Fitting a minibinder to a Bacillaceae methyltransferase

A surface that mixes methionines and other nonpolar side chains with lysines, hydroxyl groups and exposed backbone poses a double problem: a binder has to cover the oily parts without stranding polar groups away from water. The site on this S-adenosyl-L-methionine-dependent methyltransferase from Bacillaceae was such a surface, and the starting binder was a four-helix protein of 83 residues.

Target sequence: MKENQISFTAMMTAYIRGIHSKYTNPKIFNDCLGYDLIPEEQKNRIEQTMPKEALMHSTASITRSRYTEDCLMKAIENGVEQYVILGAGLDTFAYRYPDLLKSLHVFELDHPATQNFKRQRVDELGWNHPDNLHYISIDFTRDNLHYISIDFTREDIVTKFNSSLNYSVLSKSFFSWQGVTMYLSKEEVYKTLTNLSKVTPAGSMIVFDYFSVDEFNEETTSTNLQKKENMMNKIGEPMKTGFDPASMKEEMAELGLNLLENLSPVDIKKRYMTGLNENLQAHKNVYFALAEVE

Starting binder sequence: MNVDLDELSEDKLKEFLKIMAQFMQFFGAINPKFKDKLVELINSSDKEELKEIFDFQYDIFKDNSDIDVDALVEHMFEILKAQ

Co-folded model of the target and the binder:
């Protein structure tokens, strides 16, 4: 079940990018290869469970991918030699840009079950394996009774990178950590960011997304507020784990990171959805951050 | 969005709300810890309480996602009703 839930997340994300790439013009992001990684049985299951129209407006995974690769391309121009994907899932960058991998090294970090599934699908599809594509397996070891999430703080990530055959701690690197921090505590996120800075030189960059801690600013009636309060009393704790965007620059600085960008949902919509279907919305609680190691 | 929750048995309504919670987590409307507590509440609730939980889940999902929640919820409801 837990491995199936991880595979489901990766498959849904690849499906959403695929239908966007196939059916949206102009596109925010173009990736049809991820769609092909999904077995036909799983595509049919998704399409039976999820109406395509419901998914066509989903932009979070699409804009995450676009933002990451835009930042990466600039980082490559500025001397980055290593691209590290934390929680790579069914990402297809290495197969969409084979010429870049002649000089750029790509490191995919994920659970070995996800990596084995992906590699088997790549073999079945007859795709070429780029020489500078590398896999680093991360074991998910947290037992919180109900959910297993990716927790890079429990692995000795510093040791993993130092023992990786093709990874250099001296080479300027670009790390992407997308779609993960909302599952972690603030302490776990900070510890991971600190540990990444120990395996890379100054000038390296980290792109990640996060949920804001802001609750709904509702103009709703007292009835809706009463129902919400009654349920919160029954369940407890805030509905979201997240960060305060206003303090993010200072918090990153305390970790030795210079926050270069901190994109709000409004910023994301303006950057990536101007001139497109006006009904498209950025996810109102998702922010994108780009930080540089000092 | 027009679903009549009285068309589902209590057990089917629990199944419906738990599947909805799973999609709410995937689309970033709730975190995993909150989802687990929500599922516990669903499992311990009678049908009148489950209807209140639906309204609560729907409002959160509608306000905190980037998909057509009405289309998803209506589709899920019809699938479970047909079983």
């Amino acid at each position: 079940m837990k491995e199936n839930q991880i595979s489901f997340t990766a498959m849904m994300t690849a499906y959403i990018r695929g239908i966007h790439s196939k059916y949206t013009n102009p596109k925010i992001f173009n990736d049809c290869l991820g769609y092909d990684l999904i077995p036909e049985e799983q595509k049919n299951r998704i399409e039976q469970t999820m109406p395509k129209e419901a998914l066509m407006h989903s932009t979070a995974s699409i804009t995450r991918s676009r933002y990451t690769e835009d930042c990466l391309m600039k980082a490559i121009e500025n001397g980055v030699e290593q691209y590290v994907i934390l929680g790579a899932g069914l990402d297809t960058f290495a197969y969409r840009y084979p010429d870049l991998l002649k000089s750029l090294h790509v490191f995919e970090l994920d659970h070995p079950a996800t990596q084995n599934f992906k590699r088997q699908r790549v073999d079945e599809l007859g795709w070429n394996h780029p020489d500078n594509l590398h896999y680093i397996s991360i074991d998910f070891t947290r037992d919180n009774l109900h959910y297993i999430s990716i927790d890079f703080t429990r692995e000795d990530i510093v040791t993993k990178f130092n023992s990786s055959l093709n990874y250099s701690v001296l080479s300027k690197s670009f790390f992407s950590w997308q779609g993960v921090t909302m599952y972690l505590s603030k302490e776990e996120v900070y510890k991971t960011l600190t540990n990444l800075s120990k395996v890379t030189p100054a000038g390296s960059m980290i792109v990640f997304d996060y949920f804001s801690v802001d609750e709904f600013n509702e103009e709703t009636t007292s009835t809706n507020l009463q129902k919400k309060e009654n349920m919160m009393n029954k369940i407890g704790e805030p509905m979201k784990t997240g960060f305060d965007p206003a303090s993010m620059k200072e918090e990153m600085a305390e970790l030795g990171l210079n926050l270069l960008e901190n994109l709000s949902p409004v910023d994301i919509k303006k950057r990536y959805m101007t001139g497109l279907n006006e009904n498209l919305q950025a996810h109102k609680n998702v922010y994108f951050a780009l930080a540089e190691v000092e | 969005m027009n679903v009549d929750l009285d068309e589902l048995s209590e057990d089917k309504l629990k199944e419906f709300l738990k599947i909805m919670a799973q999609f709410m987590q995937f689309f970033g409307a709730i975190n995993p810890k909150f989802k687990d507590k929500l599922v516990e509440l669903i499992n311990s609730s009678d049908k009148e309480e489950l209807k209140e939980i639906f309204d609560f889940q729907y409002d959160i999902f509608k306000d905190n996602s980037d998909i057509d929640v009405d289309a998803l919820v209506e589709h899920m409801f019809e699938i479970l009703k047909a079983q």

All structures were modelled, and all binding effects were predicted from those models rather than measured. Each variant was built from, and compared with, the best design so far, called the template. Substitutions were always in the binder, and were carried forward only when a variant improved on the template.

The first variant changed Ile53 to Ser and Phe56 to Tyr, both in helix 3. Ile53 had rested on the target's Met231, and Phe56 on its Lys228, Met231 and Ile235. The predicted effect was neutral, so the template was kept. Ser53 only grazed Met231, while Tyr56 kept the ring's partners and added target Met232. A small loss and a small gain may have cancelled.

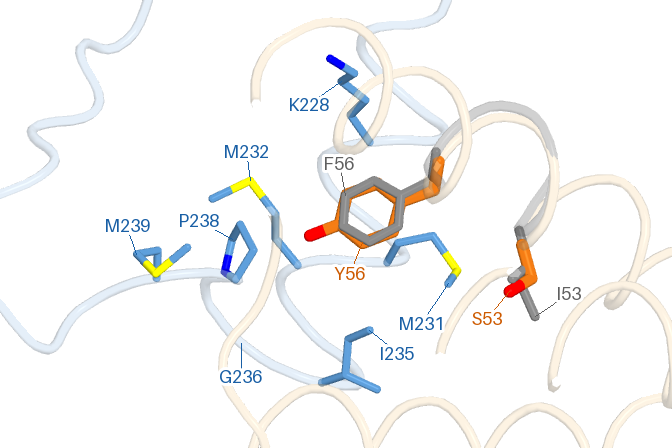
Phe56 to Tyr and Ile53 to Ser near target Lys228, Met231, Met232 and Ile235, with old side chains gray, new ones orange and target residues blue. In every panel, a dashed line is a polar contact in that particular model; the text follows the consensus of the predictions, so the two can differ.

Next came Ile60 to Met in helix 3 with Leu72 to Arg in helix 4. The old residues had lain against target Met239 and Met50, respectively. This pair had a negative predicted effect. Met60 additionally reached target Lys228 and Arg72 still met Met50, but binder Asp68 lost its packing with target Ala54. Placing a charge against methionine was a plausible cost, although neither substitution was tested alone.

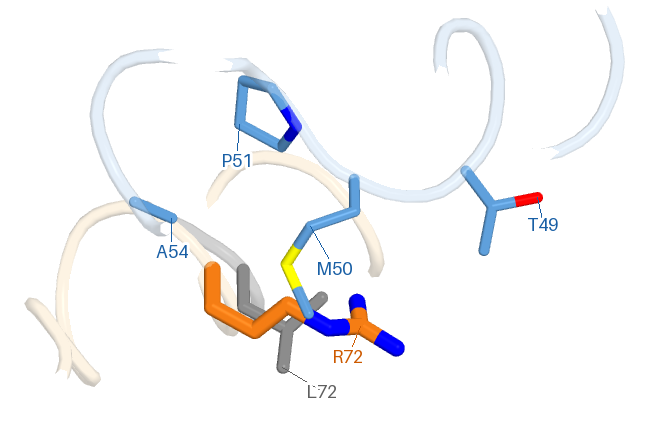
Leu72 to Arg beside target Thr49, Met50, Pro51 and Ala54.

Gly28 to Asp added a side chain at a loop position that had only brushed the target's Phe211 and His283. Predicted binding was essentially unchanged. Asp28 leaned on both residues, made a backbone hydrogen bond to His283 and formed a salt bridge with target Arg64. The price of stripping water from a carboxylate may have offset these gains.

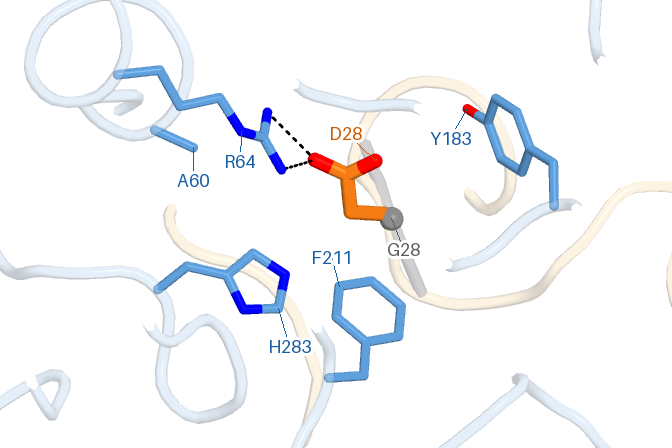
Gly28 to Asp with target Arg64, Phe211 and His283.

Asp36 to Glu in helix 2 was combined with His75 to Tyr in helix 4. Asp36 had made marginal contact with target His146, while His75 had touched target Thr49 and Pro51 and hydrogen bonded to the backbone of Gln48. The predicted effect was negligible. Glu36 found no lasting partner. Tyr75 kept the hydrogen bond and spread across the target from Gln48 to Pro51, but the wider coverage brought no evident advantage.

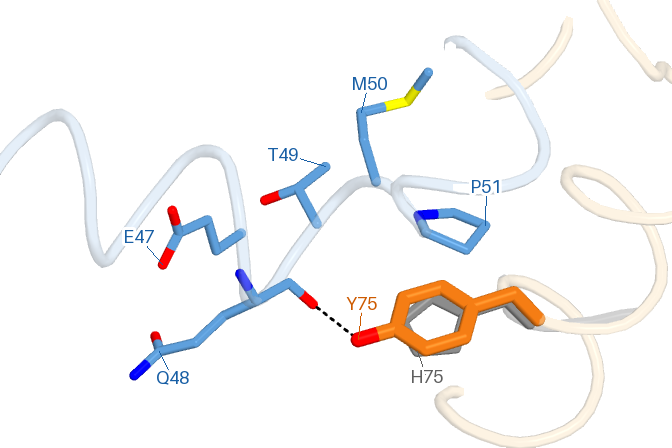
His75 to Tyr along the target stretch from Glu47 to Pro51.

Another variant paired Asp36 to Glu with Pro32 to Ala, also in helix 2. Pro32 had sat against target Tyr183, and Asp36 at the fringe of target His146. Together they were neutral in the prediction. Neither new residue held a steady contact with the target, which suggested that the proline's contact contributed little.

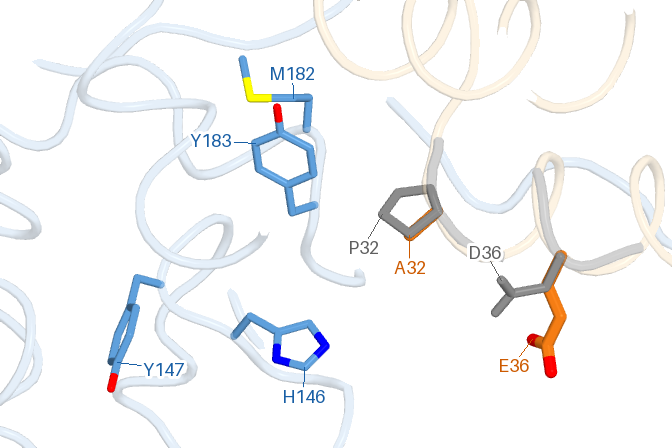
Pro32 to Ala and Asp36 to Glu near target His146, Tyr147 and Tyr183.

In helix 1, Gln22 to Thr replaced a residue that had no consistent contact with the target. The prediction hardly moved. Thr22 was equally detached, so this exchange of polar side chains probably gave the interface nothing to respond to.

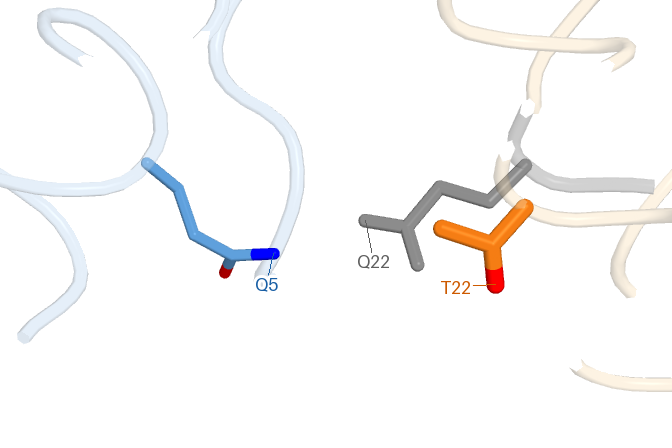
Gln22 to Thr with target Gln5.

Phe26 to Val in helix 1 came with Asp66 to Phe in the loop before helix 4. Phe26 had covered target Thr9 and Met12. Asp66 had nestled against target Ser58 and His283, hydrogen bonding to Ser58 and to the backbone of Ser58, Thr59 and Ala60. The predicted effect was negative. Val26 touched target Phe8 and Met12, and Phe66 lay on target Ala282 and His283 with none of the old hydrogen bonds. A phenyl ring cannot stand in for a carboxylate's polar contacts, which was a likely cause, though the smaller Val26 could have contributed.

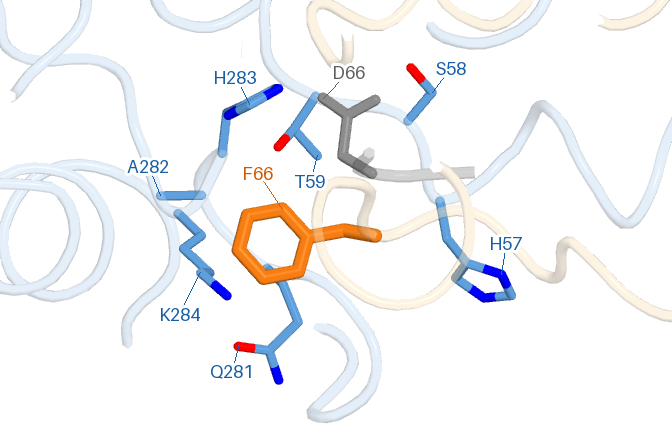
Asp66 to Phe among target Ser58, Thr59, Ala282 and His283.

Glu52 to His altered a helix 3 residue that had only just reached target Met231. The predicted effect was neutral. His52 stayed just as peripheral, and a new salt bridge between binder Glu49 and target Lys234 brought no apparent benefit, perhaps because water weakens ion pairs at an interface's edge.

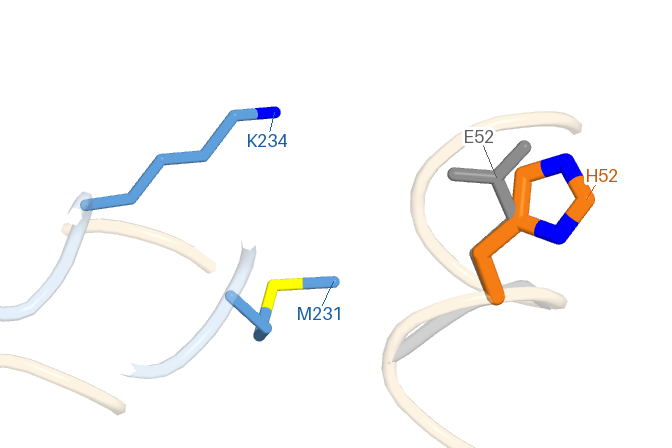
Glu52 to His near target Met231 and Lys234.

The following variant joined Gln25 to Tyr, in helix 1, with Asp66 to Ala. Gln25 had skimmed target Tyr183, and Asp66 had held the hydrogen bonds around target Ser58. The predicted effect came out negative. Tyr25 packed against target Tyr147 and Tyr183 and made a backbone hydrogen bond to the latter, but Ala66 retained only target His283. Two unfavorable pairs now shared the removal of Asp66, pointing to its hydrogen bonds without isolating their role.

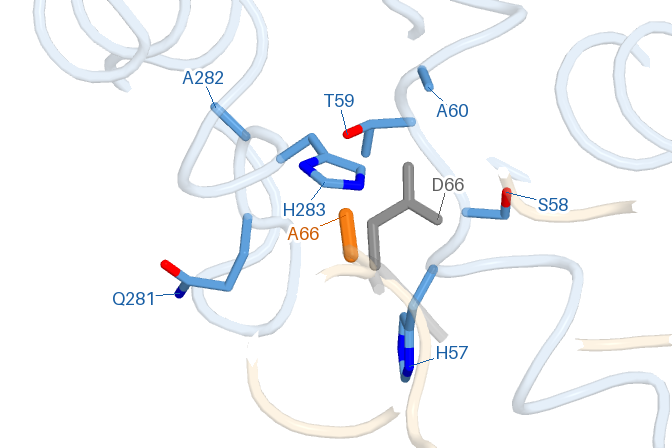
Asp66 to Ala among target Ser58, Thr59, Ala60 and His283.

Phe26 to Leu exchanged the helix 1 ring that had covered target Thr9 and Met12 for a branched side chain. The predicted effect was positive, and this variant became the template. Leu26 lay against target Phe8 and Thr9, while its neighbor Phe27 took over target Met12. Binder Asp59 also gained contact with target Lys228, although a few contacts elsewhere were lost. Leucine may have let the helices settle differently while keeping this nonpolar patch covered.

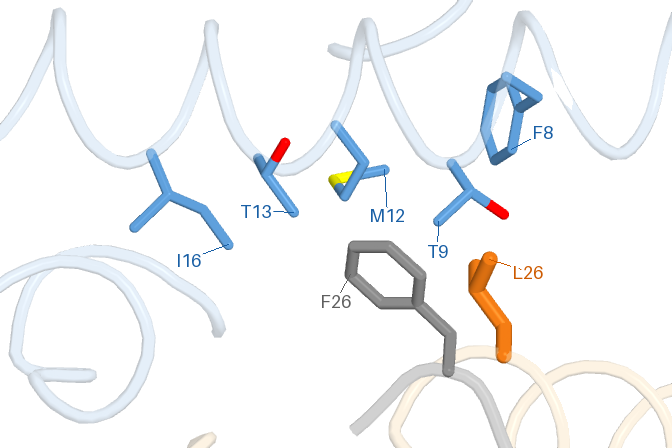
Phe26 to Leu beside target Phe8, Thr9, Met12 and Ile16.

Ile67 to Phe enlarged a loop residue that, in the new template, had lightly touched target Ala54, Leu55 and Ser58. The predicted effect was strongly negative. Phe67 merely grazed Ala54, and binder Asn31 and Asp59 came away from target Tyr183 and Lys228, respectively. The ring may have displaced the binder without finding a seat of its own, though the contacts did not fully explain so large a penalty.

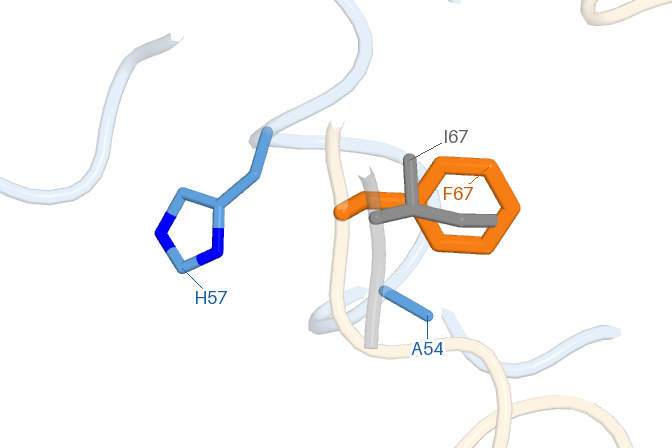
Ile67 to Phe near target Ala54 and His57, with the old binder superimposed on the new pose.

Ile67 to Tyr was then combined with Phe23 to Val in helix 1. Ile67 had the same light contacts, and Phe23 had rested on target Thr49 and Met50. This combination was negative in the prediction. Tyr67 settled against target Ile16, Leu55 and Ser58, but Val23 kept only Met50. Binder Leu26 lost target Thr9, and Phe27 lost Leu55. Tyrosine may have competed with helix 1 for space, or valine may have been too short; the pair could not separate these possibilities.

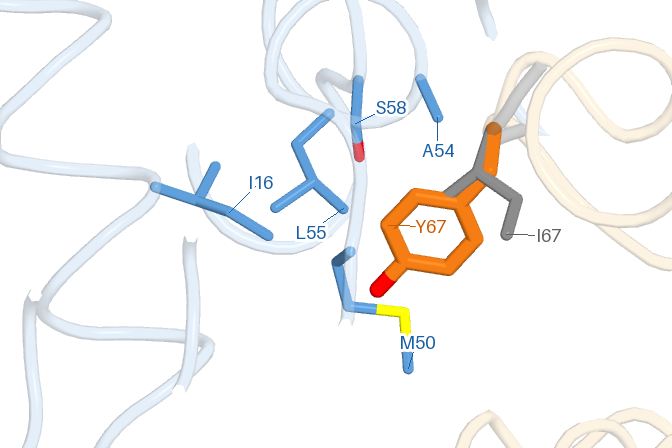
Ile67 to Tyr with target Ile16, Leu55 and Ser58.

Leu26 to Phe restored the original ring in helix 1, accompanied by Leu72 to Phe in helix 4. Leu26 had touched target Phe8 and Thr9, and Leu72 target Met50. A positive predicted effect carried both substitutions into the template. Phe26 now spanned target Phe8, Thr9, Met12 and Ile16, Phe72 stayed on Met50, and binder Phe23 gained Phe8 and Met12. Because this design differed from the start only at position 72, the gain over the start pointed to Phe72. Its bulk may have repositioned helix 1, so that the best side chain at position 26 depended on its surroundings.

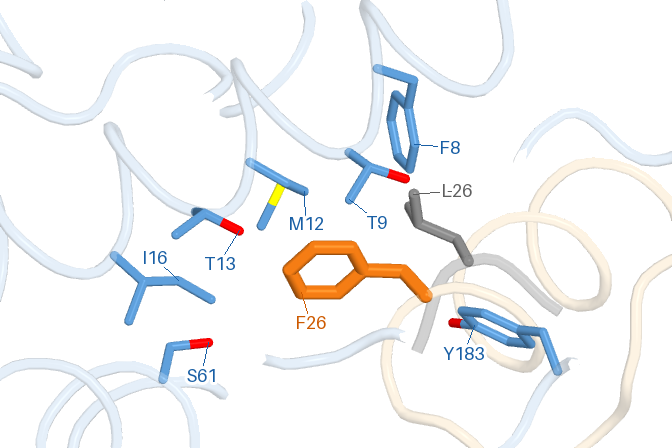
Leu26 to Phe beside target Phe8, Thr9, Met12 and Ile16.

Phe23 to Gln and Phe72 to Ser exchanged two rings for polar side chains. Phe23 had covered target Phe8, Met12, Thr49 and Met50, sharing the last with Phe72. The predicted effect was negative. Both new residues still met Met50, and Gln23 hydrogen bonded to the backbone of Thr49, but it no longer covered Phe8 or Met12. Binder Phe26 also lost target Ile16. The hydrogen bond probably could not repay the loss of nonpolar burial.

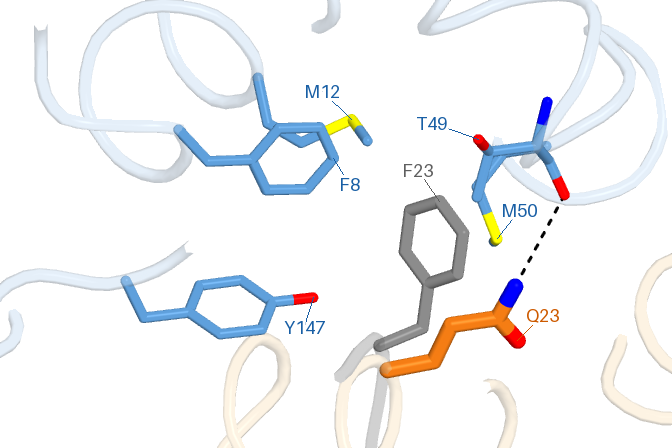
Phe23 to Gln among target Phe8, Met12, Thr49 and Met50.

Asp63 to Asn in helix 3 came with Ala71 to Leu in helix 4. Asp63 had made a backbone hydrogen bond to target Lys284, and Ala71 had touched target Ala54. Predicted binding stayed about level. Asn63 preserved the bond, as might be expected of a backbone interaction. Leu71 added target Glu53, a charged partner that probably offered leucine little.

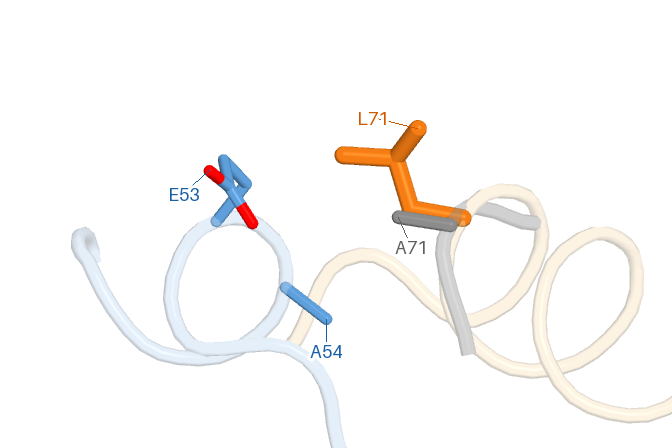
Ala71 to Leu beside target Glu53 and Ala54.

Phe72 to Val, made alone, shortened the helix 4 side chain that had lain on target Met50. Its predicted effect was sharply negative. Val72 still touched Met50, but other binder residues shifted: Gln22 lost target Phe8, Phe27 traded target Ile16 for Met50, and Ile67 moved from Met50 to target Ser58. Being nonpolar was apparently not enough here, and the larger ring may have braced the surrounding side chains.

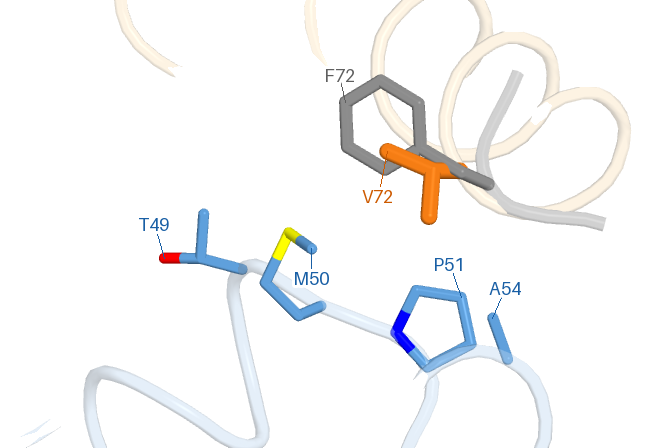
Phe72 to Val beside target Thr49, Met50, Pro51 and Ala54.

Phe23 to Tyr in helix 1 was paired with Leu41 to Ile in helix 2. Phe23 had bridged target Phe8, Met12, Thr49 and Met50, while Leu41 had leaned on target Ile235. The predicted effect was positive, and both substitutions were kept. Tyr23 retained all the ring's partners and added a hydrogen bond to Thr49, and Ile41 reached target Lys234 as well as Ile235. Gaining a polar bond without giving up nonpolar coverage was a plausible benefit, but either substitution could have been responsible.

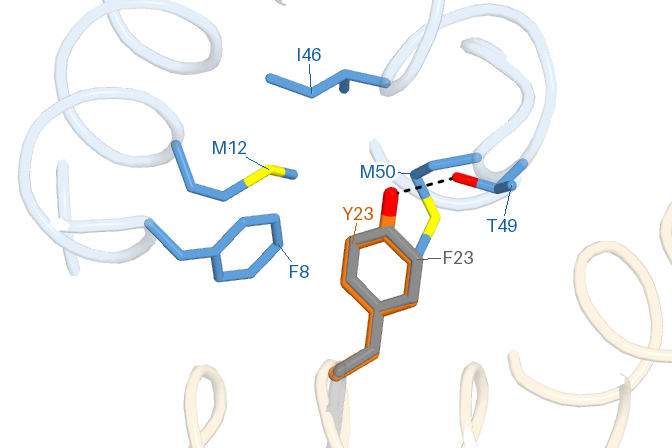
Phe23 to Tyr among target Phe8, Met12, Thr49 and Met50.

This variant was the best design overall. It differed from the start by Phe23 to Tyr, Leu41 to Ile and Leu72 to Phe. Their combined predicted effect was strongly positive, and the interface was modelled with confidence.

Final binder sequence: MNVDLDELSEDKLKEFLKIMAQYMQFFGAINPKFKDKLVEIINSSDKEELKEIFDFQYDIFKDNSDIDVDAFVEHMFEILKAQ

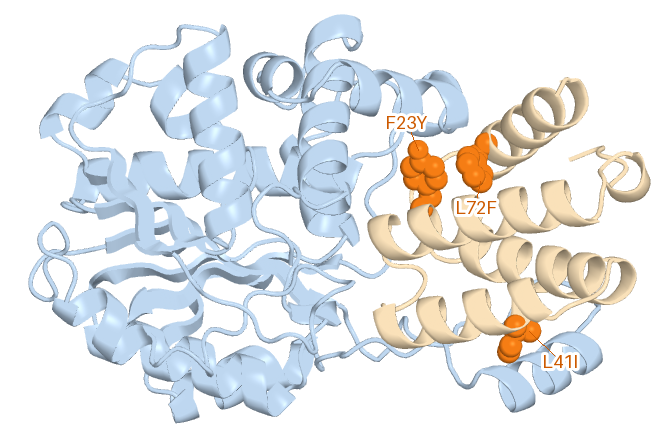
The whole final complex, with the target pale blue, the binder pale orange and the side chains that differ from the start shown as orange spheres.

The predictions favored a cluster of large side chains over the target's Phe8, Met12, Ile16, Met50 and Leu55, supplied by binder Tyr23, Phe26, Phe27 and Phe72. Position 72 did best with phenylalanine, position 23 with a ring that could also hydrogen bond to target Thr49, and position 26 with leucine or phenylalanine, depending on context. In a second modelled patch, the nonpolar binder residues Phe34, Ile41, Ile53 and Phe56 covered the area around target Met231 and Ile235.

Among polar contacts, the predictions favored keeping binder Asp66 against target Ser58 and the adjoining backbone, while binder Asn64, Asp68 and His75 supplied further hydrogen bonds. They disfavored variants that removed Asp66, put a ring at position 67, shrank position 23, or made position 72 small or charged, although only Phe67 and Val72 were shown to be unfavorable on their own. Extra salt bridges and wider contacts at the rim brought little predicted gain.